How does a small protein hold on to a surface made largely of loops? Exposed backbone groups must give up water for well-aligned hydrogen bonds, and nonpolar side chains need partners of matching shape. Our target, a thioredoxin from a Candidatus Bathyarchaeota archaeon, poses both problems.

Target sequence: MRLKEKKTLTKPGPVHVTDSNFSEVMNKNALALIDCWASWCAPCAYITPIVEELAKEYADRVFVGKLNVDENPRTANQFQVMGIPTLLIMKNGKEVDRIVGVIPKNHIEARLKKHME

Starting minibinder, 73 residues: GWKLNEEEEKKFYYKSKKEFKKILKLFKEYKKKGSEELRKRVIREIKYFFENHPGFYMLYFYRKLQKILKLLQ

Structure prediction before any mutation:
């Protein structure tokens, strides 16, 4: 039996995703969770520790990134992010799911797992 | 799946829209009269709007109010 090895180059903890690197992130990572946020967004703060945990726990399977929508309007508009926090679930460069607003970690995990293999 | 929260987004949008319009009216009055009392009142209403969030910020309203808040402070 041959084990299929997948290596991710993503660091532990969320990675900054920008208008300039978004295509590269999508090309390098089969499954990604992107936290769309802004610095003035109080409810976004509840999501940050959760995505930090997910970045560590799923480092070998899911790229976890953060996209500041004030600094990166091109990507935010491309995916029609109308409110924050919004978690985009990207698979093979396409949006396959999204989570809008604050929800518990286990609900985010359940949504992620639907799109794993 | 990617539309699971669409109804919630619409609900937050309409609920926030009425409050947003009231604040814009108050800000227009401040721009006409320039009174310190109106300036303080606009600031208070914006802060209250931000504090009474349902776990979600509609970008259209909150970005505009954030800009106004920075201008007045």

All structures and binding effects here are computed, and none is measured at the bench. Each step mutates the binder and is compared with the baseline, the best design so far.

What happens with Y57->I, M58->L and L59->W? Binder Y57 lies against target W40, C41 and P43, M58 touches target M82, and L59 nestles among target W40, V69 and V81 through I84.

Result: Predicted affinity is lower, and the baseline stands. The variant has no reliable pose. Tryptophan may be too bulky for the leucine's place, but the three effects cannot be separated.

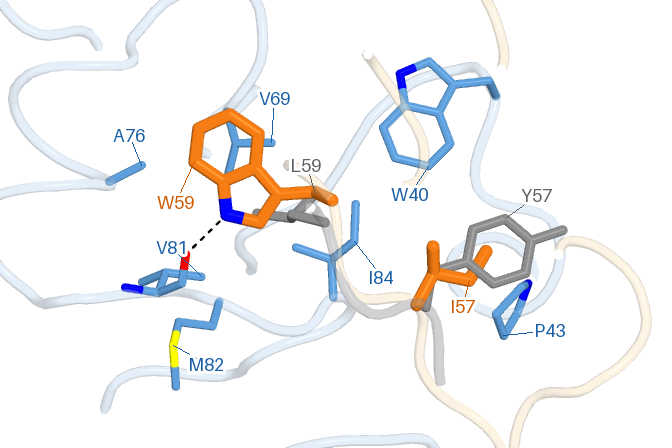
L59->W and Y57->I near target W40, P43 and M82, with old side chains gray, new ones orange and target residues blue. Only one of the repeated predictions is pictured each time, with dashes for its possible hydrogen bonds; only those that persist from model to model count as bonds in the text.

How do Y57->W and R63->W fare? Binder Y57 has a backbone hydrogen bond to target I84. Binder R63 rests on target W40, hydrogen-bonds to the backbone of target V69 and forms a salt bridge with target D70.

Result: Computed binding goes down sharply, and the placement is uncertain. Tryptophan cannot supply arginine's positive charge, which plausibly explains part of the loss.

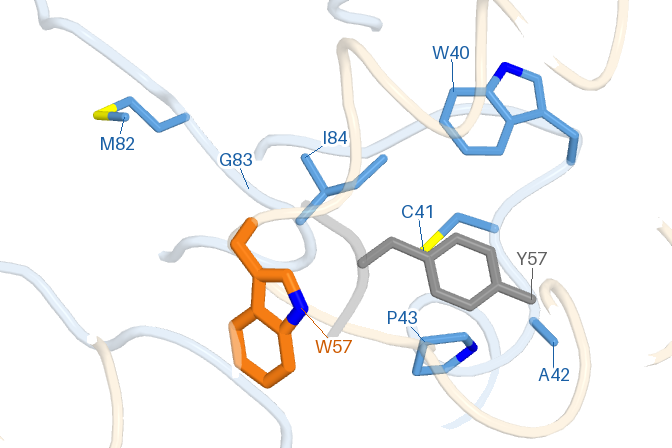
Y57->W, overlaid on the baseline pose, beside target W40, C41 and P43.

What about L4->W with Q66->R? Binder L4 only grazes target R111, while Q66 leans on target W40.

Result: The pair is computed to be favorable and enters the baseline. Binder W4 reaches target V100, and R66 stays against target W40. Extra nonpolar burial could help, as could a cation beside an aromatic ring.

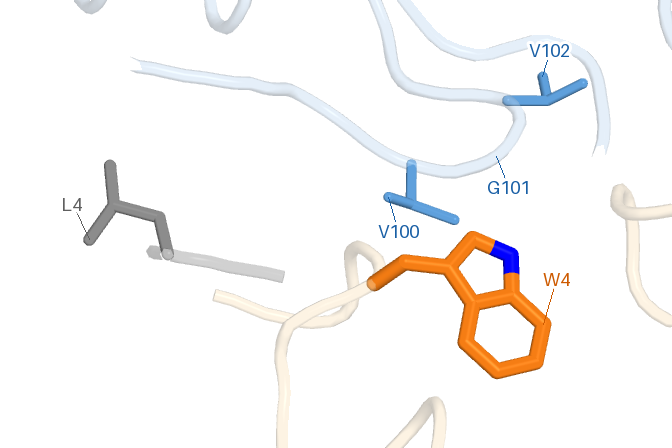
L4->W near target V100, G101 and V102, with the old binder overlaid on the new pose.

What follows from Y57->F, L59->S and R66->K? All three original residues touch target W40, and binder L59 also makes a backbone hydrogen bond with target M82.

Result: Predicted affinity is much lower, with no dependable pose. Small, polar serine would probably leave the leucine's nonpolar neighbors poorly covered, though the other mutations may contribute.

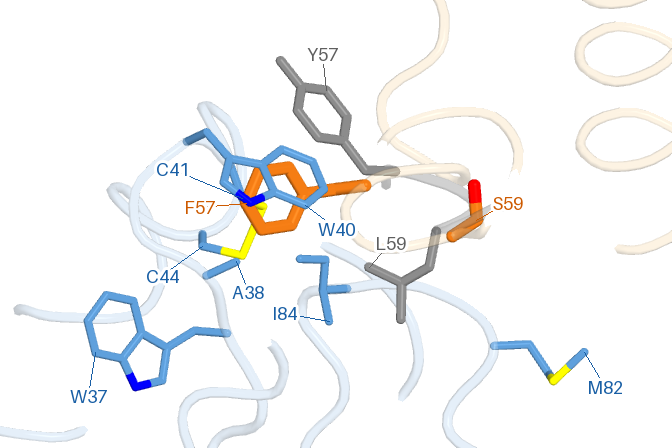
L59->S and Y57->F, overlaid on the baseline pose, near target W40, M82 and I84.

Where do W2->M, K3->H and L59->Y take us? Binder W2 contacts target I103, K3 brushes target R111, and L59 sits by target V69 and M82.

Result: Computed binding goes far down. The complex is too uncertain to read, but a long, rigid tyrosine may fit badly where leucine sits.

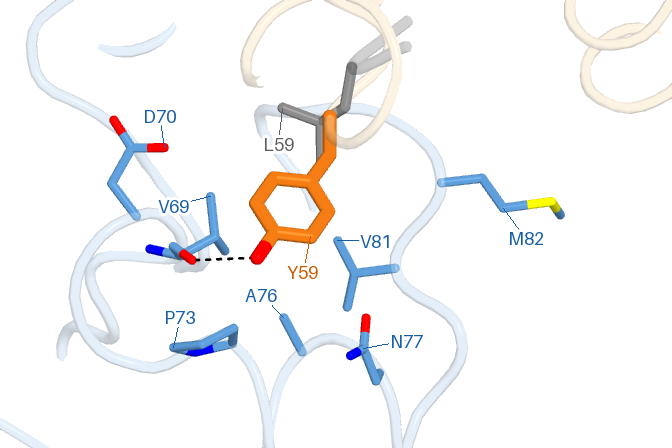
L59->Y among target V69, V81 and M82.

And if we make K3->E and L59->K? Binder K3 has only that faint contact with target R111, whereas L59 has close neighbors such as target V69 and I84.

Result: This is computed to be strongly unfavorable, and no clear pose emerges. Burying lysine's charge among nonpolar groups is a likely cost.

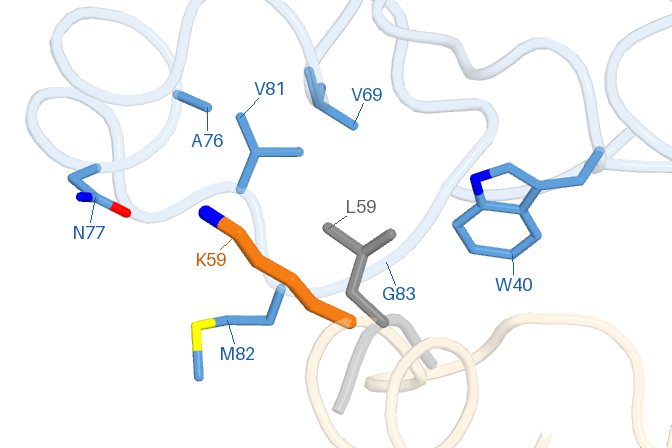
L59->K, overlaid on the baseline pose, near target W40, V69 and M82.

What do K3->D, H53->M and Y57->V do together? Binder K3 skims target R111, H53 touches target P43, and Y57 spans target W40, C41 and P43.

Result: Predicted affinity is about unchanged, so the baseline stays. Binder V57 keeps the backbone bond to target I84 but loses target C41, while M53 covers target W40, C41 and P43, perhaps compensating. Binder D3 grazes target H107. Elsewhere, binder W4, E9 and F56 gain packing, while R63 and R66 leave target W40 and R63 loses its bond to target V69. These shifts may cancel.

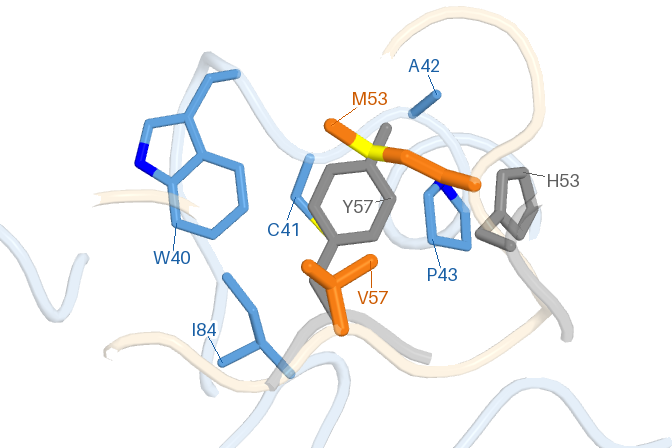
Y57->V and H53->M beside target W40, C41 and P43.

How does the site respond to W2->I, W4->F and F56->Y? Binder W2 rests on target I103, W4 on target V100, and F56 on target G83, V100 and G101.

Result: Computed binding goes up, and all three are carried forward. Binder F4 now lies on target M82, which I2 just brushes. Binder Y56 adds target I84 and a hydrogen bond to the target G83 backbone. Binder N5 meets target R98, and E6 comes near the like-charged target D97. Rearranged packing may explain the gain, but no single mutation can claim it.

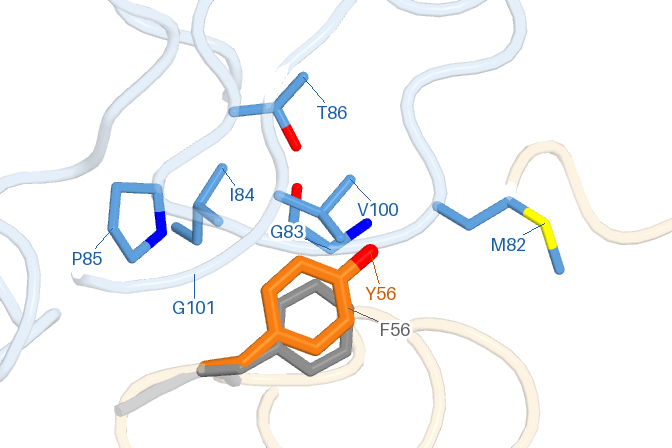
F56->Y near target G83, I84 and V100.

What comes of H53->F with Y57->M? Both original residues touch target P43, and Y57 also covers target W40 and C41.

Result: Predicted affinity is far lower. Binder F53 still touches target P43, but M57 retains only target W40 and the backbone bond to target I84. Binder R63 and R66 come off target W40. Unlike M53 earlier, F53 does not extend its reach, so the missing tyrosine may go uncompensated.

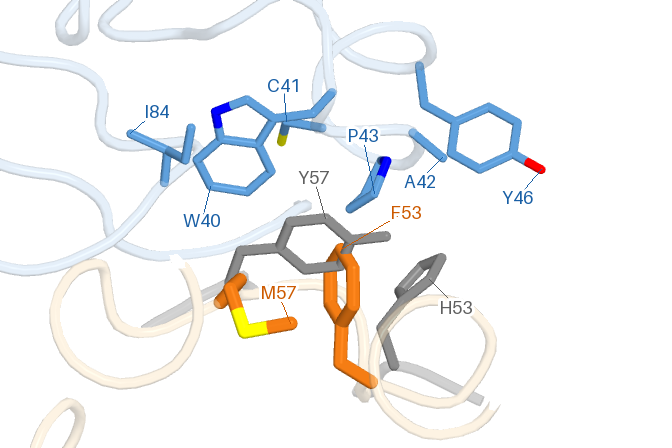
Y57->M and H53->F beside target W40, C41 and P43.

What should we expect from E6->W and R66->V? Binder E6 is close to target D97, another acid, and R66 lies against target W40.

Result: The combination is computed to be highly unfavorable. Without a trustworthy pose, we can only suspect that valine is too short for target W40 or that tryptophan is hard to accommodate.

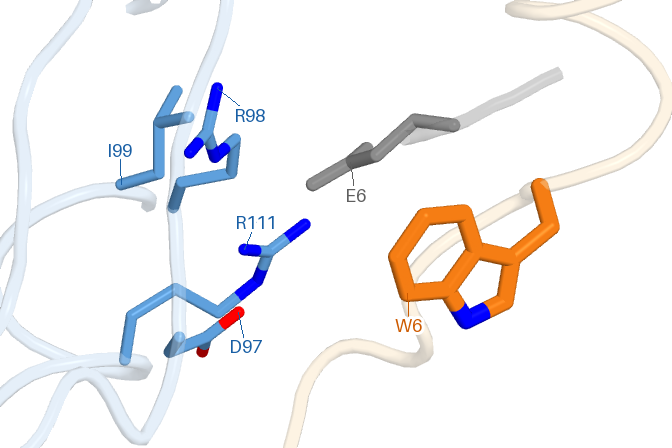
E6->W near target D97, R98 and R111.

How about N5->E and E9->F? Binder N5 contacts target R98, and E9, in the first helix, contacts target M82 and V100.

Result: Computed binding goes down steeply. Binder E5 finds no lasting partner, and F9 scarcely reaches target V100. Binder F4 leaves target M82, E6 moves from target D97, and Y56 loses its bond to target G83, suggesting that this side of the interface shifts.

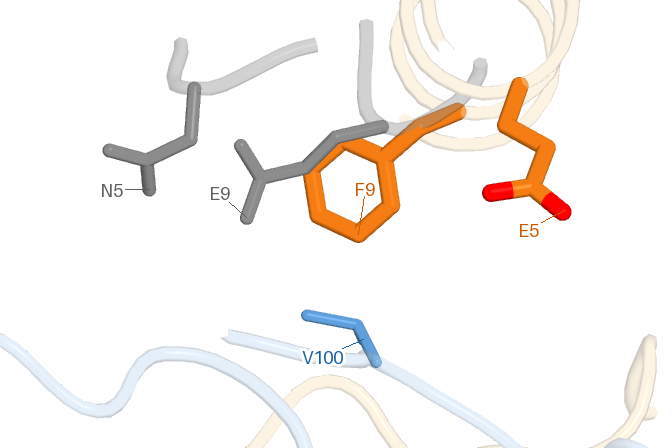
N5->E and E9->F near target V100, with the old binder overlaid on the new pose.

Which way do E6->S, F12->L and R66->K move things? Binder E6 neighbors target D97, F12 covers target V100 from the first helix, and R66 touches target W40.

Result: Predicted affinity is much lower. Binder S6 and L12 only graze target V100, while K66 remains on target W40. Losing the phenyl ring or arginine's flat charged group may be responsible.

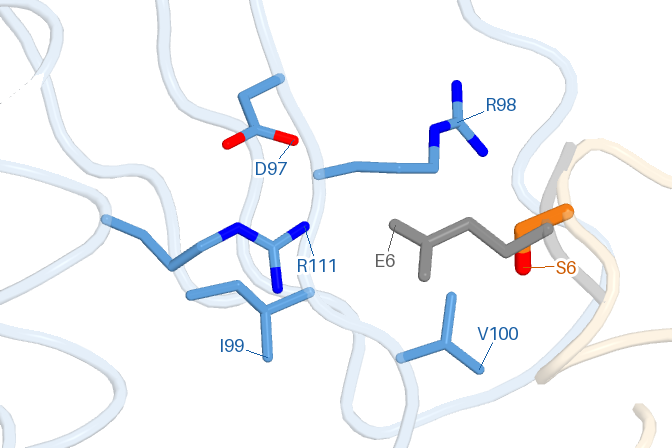
E6->S near target D97, R98 and V100.

What is the effect of N5->G, F50->Y and R66->M? Binder N5 rests on target R98. Target W40 is touched lightly by binder F50, in the second helix, and more fully by R66.

Result: The set is computed to be very unfavorable. Binder Y50 still only skims target W40, M66 has no stable contact, G5 hardly meets target R98, and F4 leaves target M82. Thinner packing in both regions is a plausible cause.

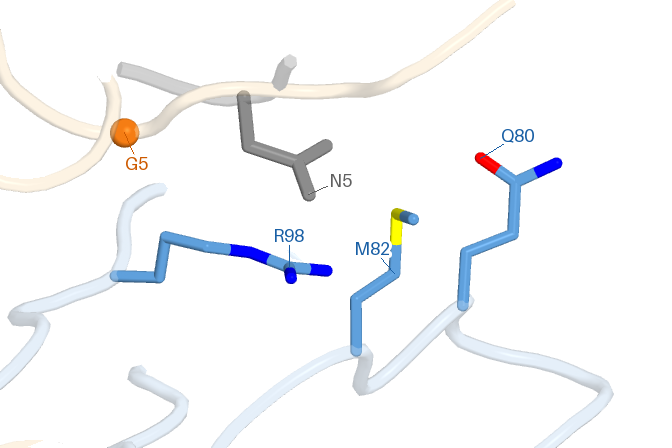
N5->G near target Q80, M82 and R98.

What if E6->W comes with R63->Y? Binder E6 sits near target D97, and R63 engages target W40, V69 and D70.

Result: Computed binding goes down greatly, leaving no credible pose. Tyrosine cannot replace the salt bridge, but W6 also appears in an earlier large loss, so either could be responsible.

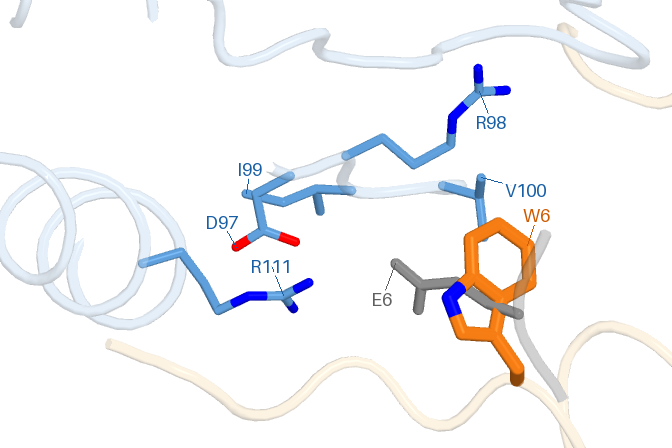
E6->W, overlaid on the baseline pose, near target D97, R98 and V100.

How do N5->W, H53->V and R63->K compare? Binder N5 touches target R98, H53 touches target P43, and R63 pairs with target D70.

Result: Predicted affinity is far lower. None of the new residues holds a steady contact, and binder F4 loses target M82. Lysine keeps the charge yet misses target D70, suggesting that arginine's reach and geometry matter.

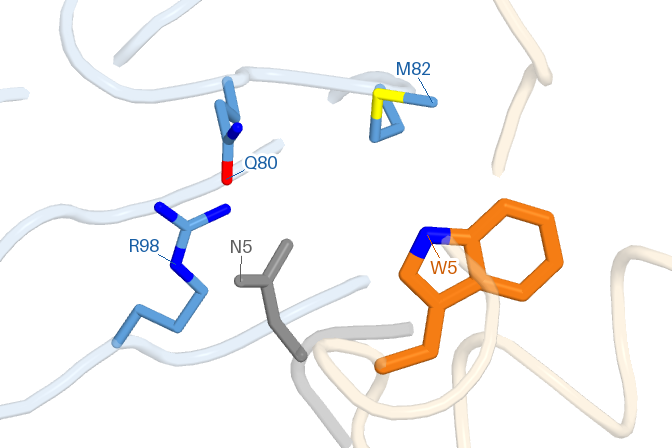
N5->W near target Q80, M82 and R98.

What do we get from N5->Y, Y56->T and Y57->F? Binder N5 contacts target R98, Y56 covers target G83, I84, V100 and G101, and Y57 covers target W40, C41 and P43.

Result: These are computed to be strongly unfavorable. No reliable contacts are available to explain why, although threonine would probably cover much less surface than the ring it replaces.

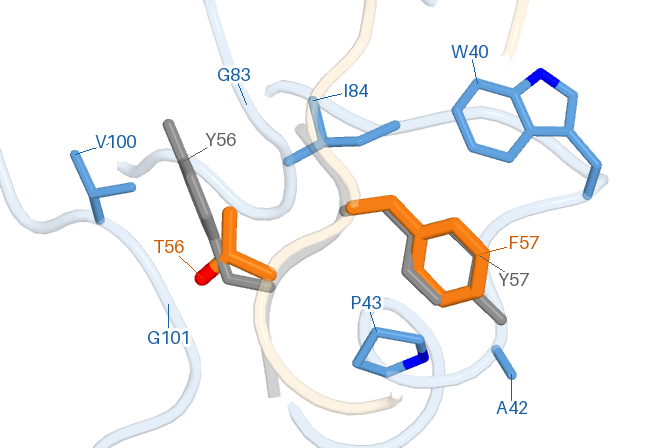
Y57->F and Y56->T near target W40, P43, G83 and V100.

What happens with E6->S and Y56->F? Binder E6 lies near target D97, and Y56 hydrogen-bonds to the backbone of target G83.

Result: Predicted affinity is higher, and both join the baseline. Binder S6 brushes target V100, with the like-charge pairing gone. Binder F56 gives up the hydrogen bond, keeps its packing and adds target P85. Less repulsion or a snugger ring could explain the gain, and the hydroxyl appears dispensable.

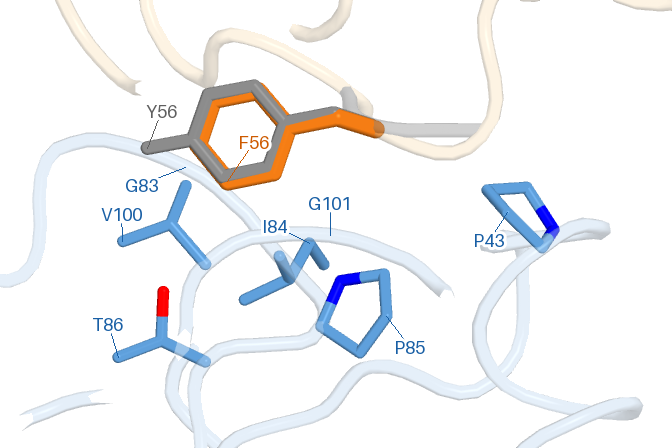
Y56->F near target G83, P85 and V100.

Where do F56->Y, L59->N and Y62->G lead? Binder F56 lies between target G83 and V100, L59 sits among target W40, V69 and M82 through I84, and Y62, in the third helix, touches target W40.

Result: Computed binding goes down sharply, with no convincing pose. Polar asparagine and the loss of the Y62 ring probably strip nonpolar cover from target W40, and glycine may loosen the helix.

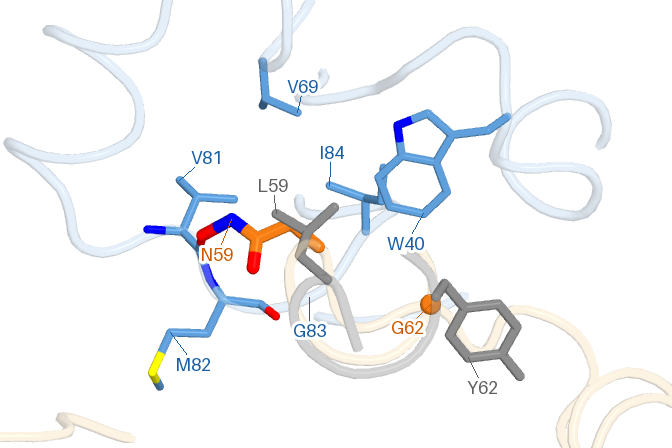
L59->N and Y62->G near target W40, V69 and M82.

The best design overall carries W2->I, L4->F, E6->S and Q66->R relative to the start, and its predicted affinity is far higher.

Final sequence: GIKFNSEEEKKFYYKSKKEFKKILKLFKEYKKKGSEELRKRVIREIKYFFENHPGFYMLYFYRKLRKILKLLQ

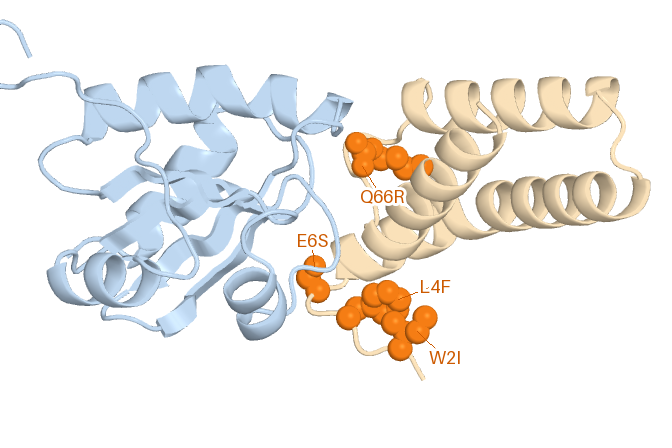
The final complex, with the target pale blue, the binder pale orange and side chains that differ from the start as orange spheres.

So what does this target want? The predictions favor a binder segment that pairs backbone with backbone: G55 with target V102, Y57 with target I84, and L59 with target M82. Along it they favor an aromatic ring at 56, leucine at 59 and tyrosine at 57, although valine at 57 is tolerated in a variant with methionine at 53. Binder F50, Y62, R63 and R66 gather around target W40, with R63 also reaching target D70. Nearer the binder's N-terminus, the favored arrangement puts F4 on target M82, F12 on target V100, and N5 and E9 against target R98, with a small neutral residue at 6.

The predictions argue against bulky aromatic, polar or charged residues at binder position 59, tryptophan at 6, and replacing N5, R63 or R66. Because every step combines mutations, these preferences are inferred from recurring patterns, with the broadest support for keeping L59.